Tuning a minibinder against a pentapeptide repeat protein

The target was a pentapeptide repeat-containing protein from Oscillatoriales, possibly a single domain of it. The binding site lay almost entirely in its loops.

Target sequence: MKSRILASSVLLLLLCSGCGANSQHLRRLRVSKQCQGCSLERADLKSAVLAGANLRGSHLNRADISGANLFSADLNHASLVGANLRGSDLRVANLSGANLSETNLSGADLSGANLQNANLSGANLENADLSGANLLNAQLIGANTKGANLADIQSEGAIGLGMEEPKAIQ

Starting binder, 66 residues: MTIEELTEALKKIFTPEELEIFLETFRPEGSGKTSNASITVSYDKSKGRVIIKVGDNQFVLKQRPE

The site ran from target A51 and F71, through R91 and V92, to G132, D152 and Q154. The binder met it mainly with its second helix and third strand. All structures and outcomes here were computed rather than measured, so read every effect on binding as a prediction. Each round altered the best design so far, called the parent. Residues belong to the binder unless labeled as the target's.

Round 1. F22Q and F26H replaced two aromatic residues on the second helix. F22 had packed against target S72 and V92, and F26 against target S72, D74 and N94. Predicted binding was reduced, and the parent stayed. No reliable bound arrangement emerged. Losing nonpolar cover over target V92 may have mattered, but the two changes could not be separated.

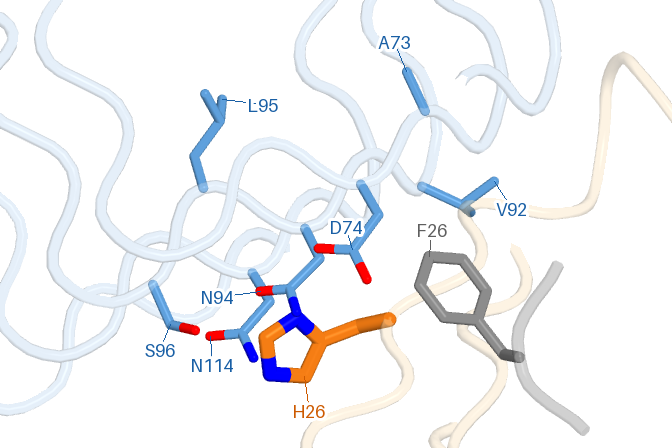
F26H overlaid on the parent's pose near target D74, V92 and N94, with the old side chain gray, the new one orange and target residues blue. Each close-up shows one of several predicted models, with close polar atoms joined by dashes; the text goes by what most predictions agree on, which may be fewer bonds.

Round 2. E18M, F22V and N57S came together. E18 had rested on target F71 and formed a salt bridge with target R91, F22 had covered target S72 and V92, and N57 had hydrogen-bonded to target N94 and N114. The variant ranked lower and was dropped. Its placement was uncertain, and removing a charge while shortening two contacting side chains left several possible causes.

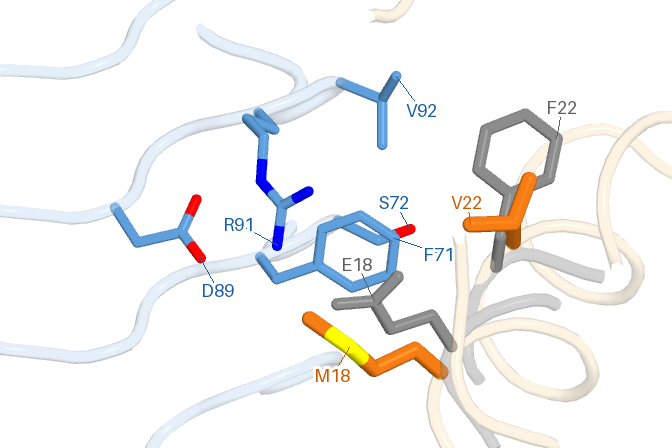
E18M and F22V near target F71, R91 and V92.

Round 3. The changes were F14I, T25I and F59Y. F14 had leaned on target F71 and V92, T25 had grazed target G52, S72 and D74, and F59 had packed against target V92 and N114. The set was predicted to diminish binding and was discarded. It gave no trustworthy pose, perhaps because two side chains around target V92 were reshaped at once.

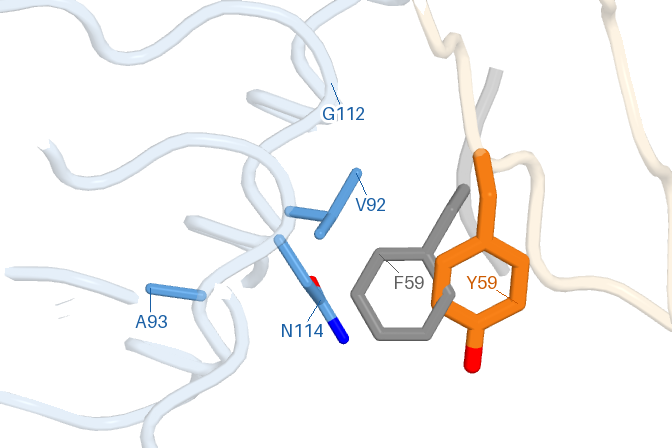
F59Y beside target V92, G112 and N114.

Round 4. F26K exchanged the ring lying on target S72, D74 and N94 for a flexible, positively charged chain. Predicted binding improved greatly, making this the new parent. K26 packed on target V92 and hydrogen-bonded to its backbone. Lysine probably suited the spot because its carbon chain can cover a nonpolar group while its amine reaches a carbonyl oxygen. The gain came even though F14 lost touch with target V92, N57 lost its bond to target N94, and E18 moved near the like-charged target D89.

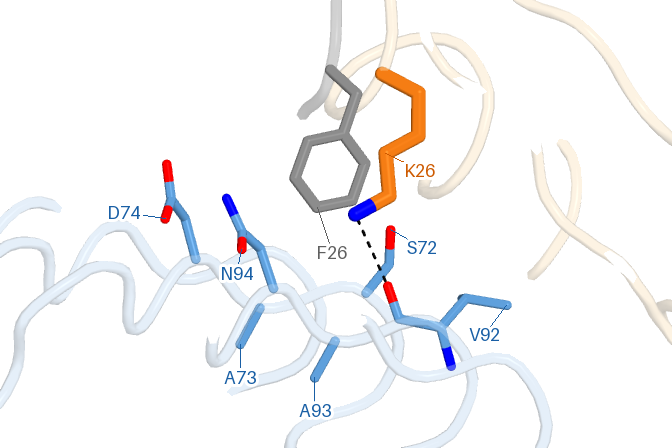
F26K among target S72, D74, V92 and N94.

Round 5. K26R kept the positive charge but enlarged the group that bonded to the backbone of target V92. It ranked far lower, so lysine remained. R26 retained that hydrogen bond and added one to target S72, but no longer packed on target V92. Fit against the valine apparently mattered more than an extra polar contact.

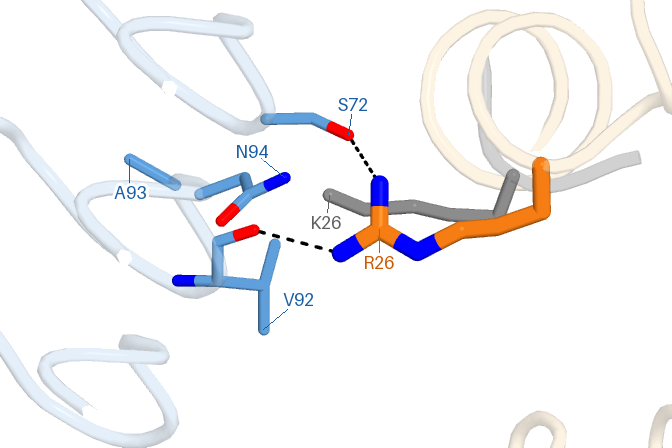
K26R beside target S72 and V92.

Round 6. E18F put an aromatic ring in place of the glutamate that touched target F71 and paired with target R91, close to target D89. Predicted binding fell sharply, and the change was rejected. The binder could not be placed with confidence. The salt bridge was likely worth more than relief from the nearby negative charge, though the ring's bulk may also have interfered.

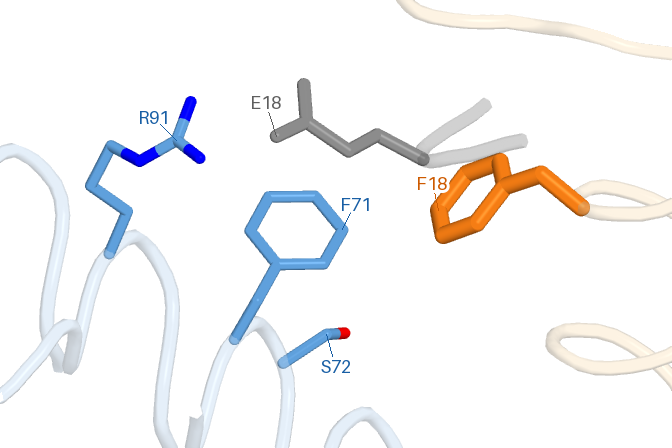
E18F overlaid on the parent's pose near target F71 and R91.

Round 7. V60T introduced a hydroxyl on the third strand, where valine had only brushed target G112, S131 and G132. Predicted binding was essentially unchanged, and the parent was retained. T60 packed against target G132. The two amino acids have nearly the same shape, which may explain the indifference.

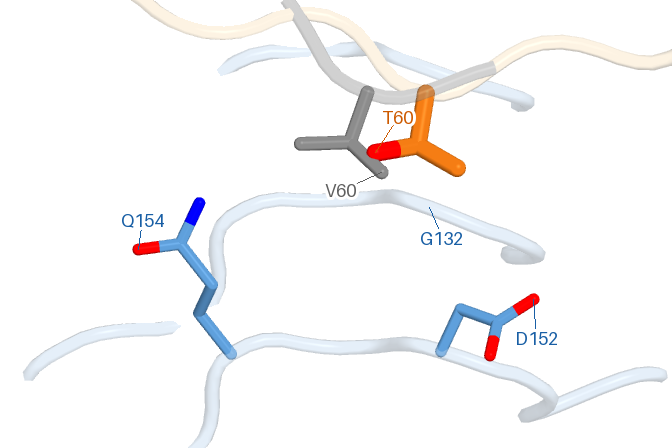
V60T near target G132, D152 and Q154.

Round 8. V60T returned alongside I13A and V41A. V60 had skimmed the target, while I13 on the first helix and V41 on the first strand had no lasting contact with it. This combination ranked higher and became the parent. The alanines made no steady target contact either, T60 lightly touched target G112, S131, G132 and D152, and K62 gained a salt bridge with target D129. Since V60T alone had been neutral, the smaller side chains may have helped indirectly, with or without the threonine.

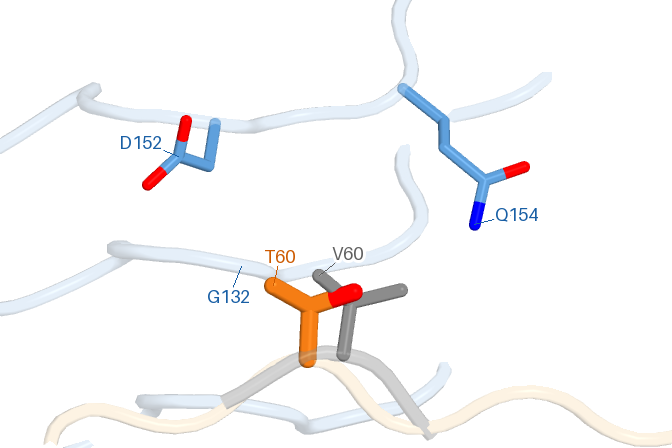
V60T with target G132, D152 and Q154.

Round 9. A37G altered a loop residue with no steady target contact, and T60V undid the threonine that grazed target G112, S131, G132 and D152. Predicted binding was strongly reduced, so neither was kept. No dependable pose was found. Glycine may have loosened the loop, or threonine may have become important in this parent.

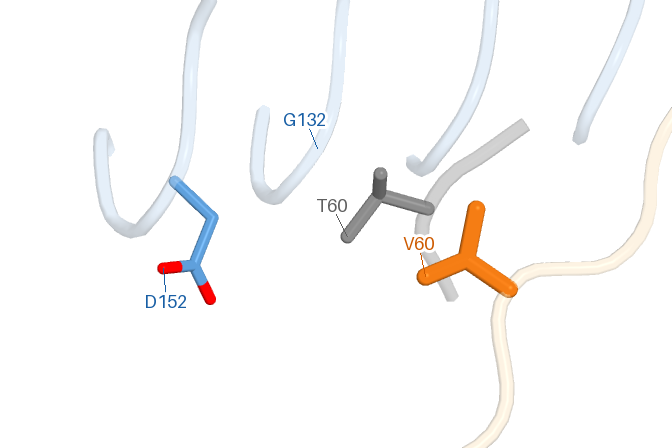
T60V overlaid on the parent's pose near target G132 and D152.

Round 10. I21D placed a negative charge where isoleucine had packed against target A51 and F71. The variant ranked much lower and was set aside. Its bound position was unresolved, but a carboxylate would be expected to shed water against these nonpolar side chains with little in return.

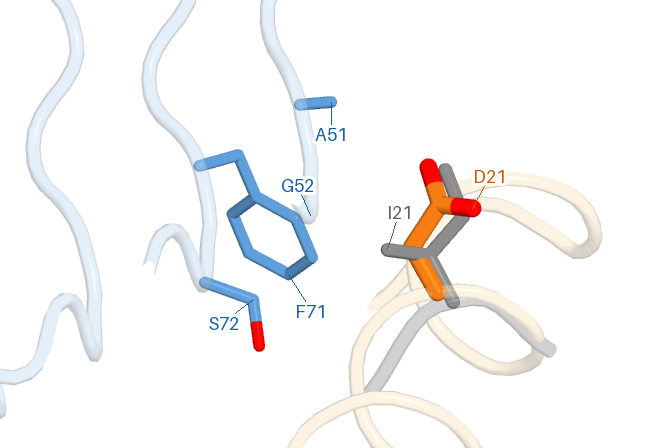
I21D near target A51 and F71.

Round 11. L61E swapped the third-strand leucine resting on target V92 for glutamate. The change was predicted to diminish binding severely, and leucine stayed. The model offered no convincing complex. The likely cost was pressing a charge against the nonpolar valine.

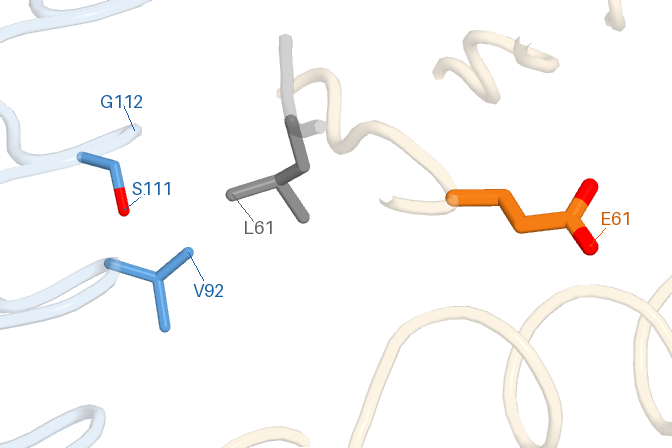
L61E overlaid on the parent's pose near target V92, S111 and G112.

Round 12. F59M replaced the ring on target V92 with a slimmer nonpolar chain. Predicted binding improved, and the variant took over as parent. M59 packed on both target V92 and G112. F14 also regained target V92, while N57 packed on target N114 and hydrogen-bonded to target N134. Methionine's flexibility may have let its neighbors settle more closely.

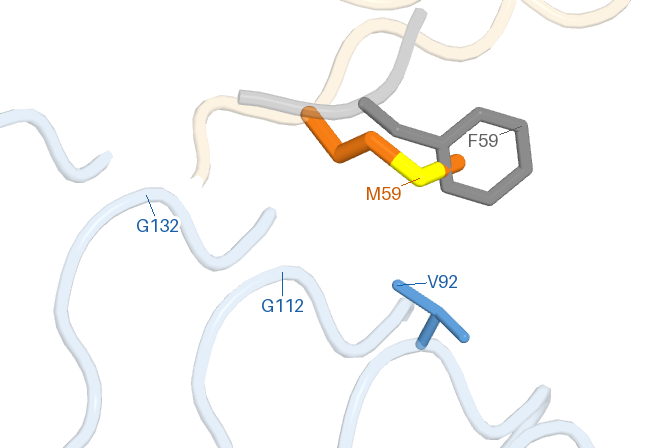
F59M beside target V92, G112 and G132.

Round 13. T25K lengthened a helix residue that by then packed on target G52 and hydrogen-bonded to target S72. It ranked far below the parent and was abandoned. K25 still lay on target G52 and bonded to its backbone, but the bond to target S72 was gone. The short threonine probably held its hydroxyl just where that serine could use it.

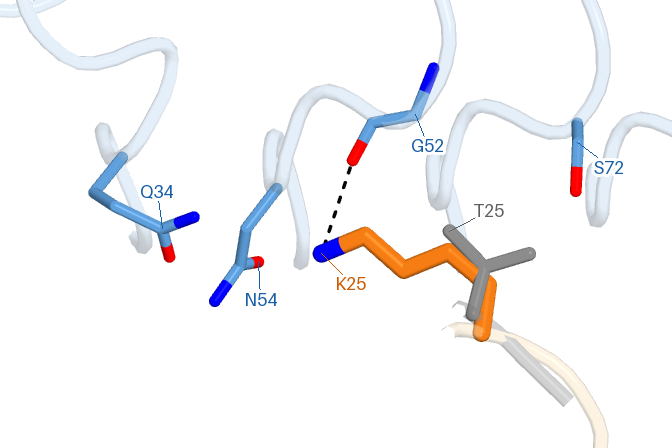
T25K near target G52, N54 and S72.

Round 14. A9V on the first helix and K47R in a loop changed two residues without steady target contacts. Together they were predicted to boost binding, and both were carried forward. V9 still made no lasting contact, whereas R47 formed a salt bridge with target D152. Arginine's reach and broad charged tip offered a plausible explanation, although it was never tested without A9V.

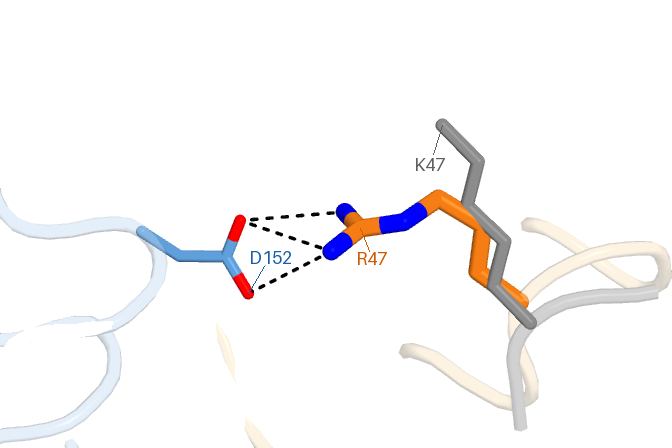
K47R with target D152.

Round 15. I21V, F22N and K62A shrank three side chains. I21 had packed on target A51 and F71, F22 on target F71 and V92, and K62 by then only grazed target D129, S131 and N149. Predicted binding dropped steeply, leaving the parent in place. No pose was reliable. Thinner nonpolar cover over target F71 seemed a likely cause, though no change was isolated.

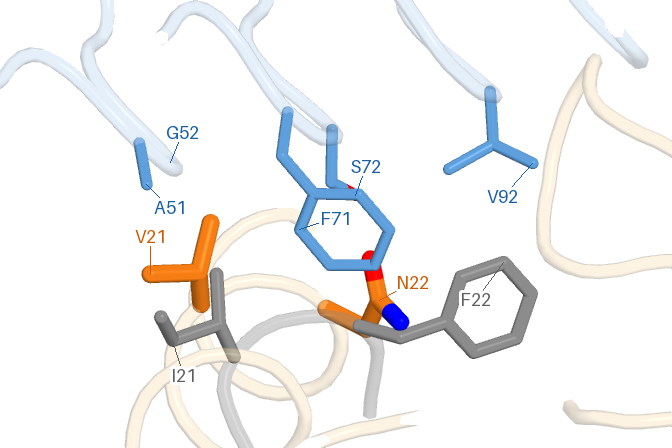
I21V and F22N overlaid on the parent's pose near target A51, F71 and V92.

Round 16. F22Y added a hydroxyl to the ring packed against target F71 and V92. The variant ranked far lower, so phenylalanine was kept. Y22 preserved both contacts, but K26 lost its bond to the backbone of target V92, and M59 lost its packing on that valine. Accommodating the hydroxyl may have displaced these neighbors.

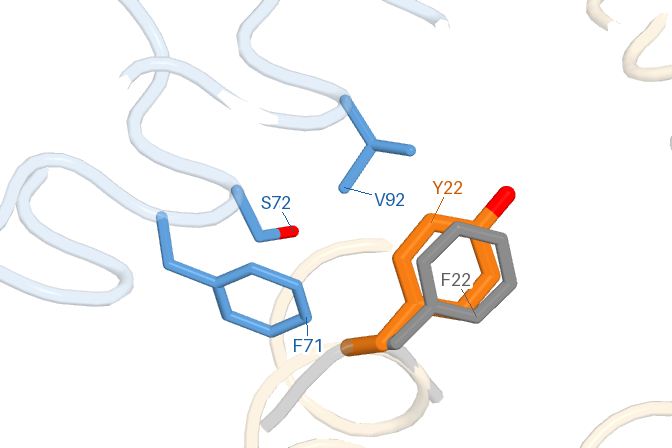
F22Y beside target F71, S72 and V92.

Round 17. K62S shortened the lysine that brushed target D129, S131 and N149. Predicted binding was about the same, and the parent stood. S62 had no steady target contact, suggesting that the lysine contributed little by this stage.

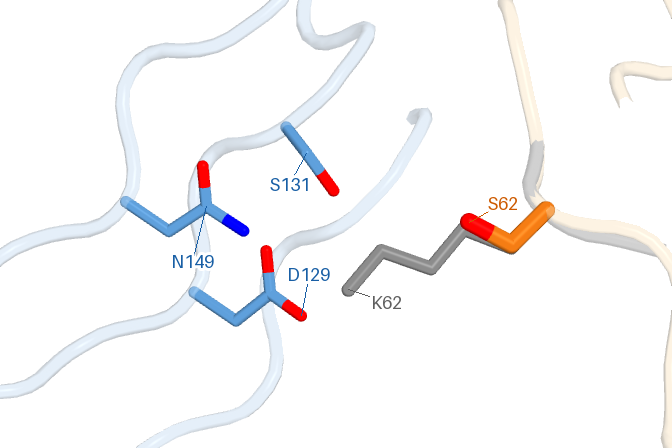
K62S near target D129, S131 and N149.

The best design was the one from round 14, carrying A9V, I13A, F26K, V41A, K47R, F59M and V60T. It ranked far higher than the start, and its interface was predicted with confidence.

Final binder: MTIEELTEVLKKAFTPEELEIFLETKRPEGSGKTSNASITASYDKSRGRVIIKVGDNQMTLKQRPE

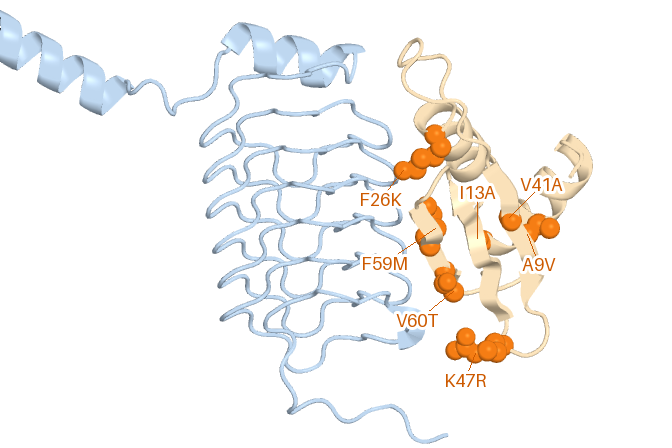
The final complex, with the target pale blue, the binder pale orange and side chains that differ from the start as orange spheres.

The predictions favored close nonpolar packing over target A51, F71 and V92, supplied by F14, I21, F22, M59 and L61. Position 59 did better with flexible methionine than with phenylalanine, and position 22 with phenylalanine than with tyrosine. Around this patch, they favored specific polar partners: glutamate at 18 for target R91, threonine at 25 for target S72, and lysine at 26 for the backbone of target V92. Along the rest of the modeled interface, R47 and R49 paired with target D152, N57 bonded to target N134, and T60 made a backbone-to-backbone hydrogen bond with target G132. Position 62 tolerated serine. The predictions argued against acidic residues at 21 and 61, an aromatic ring at 18, lysine at 25 and arginine at 26.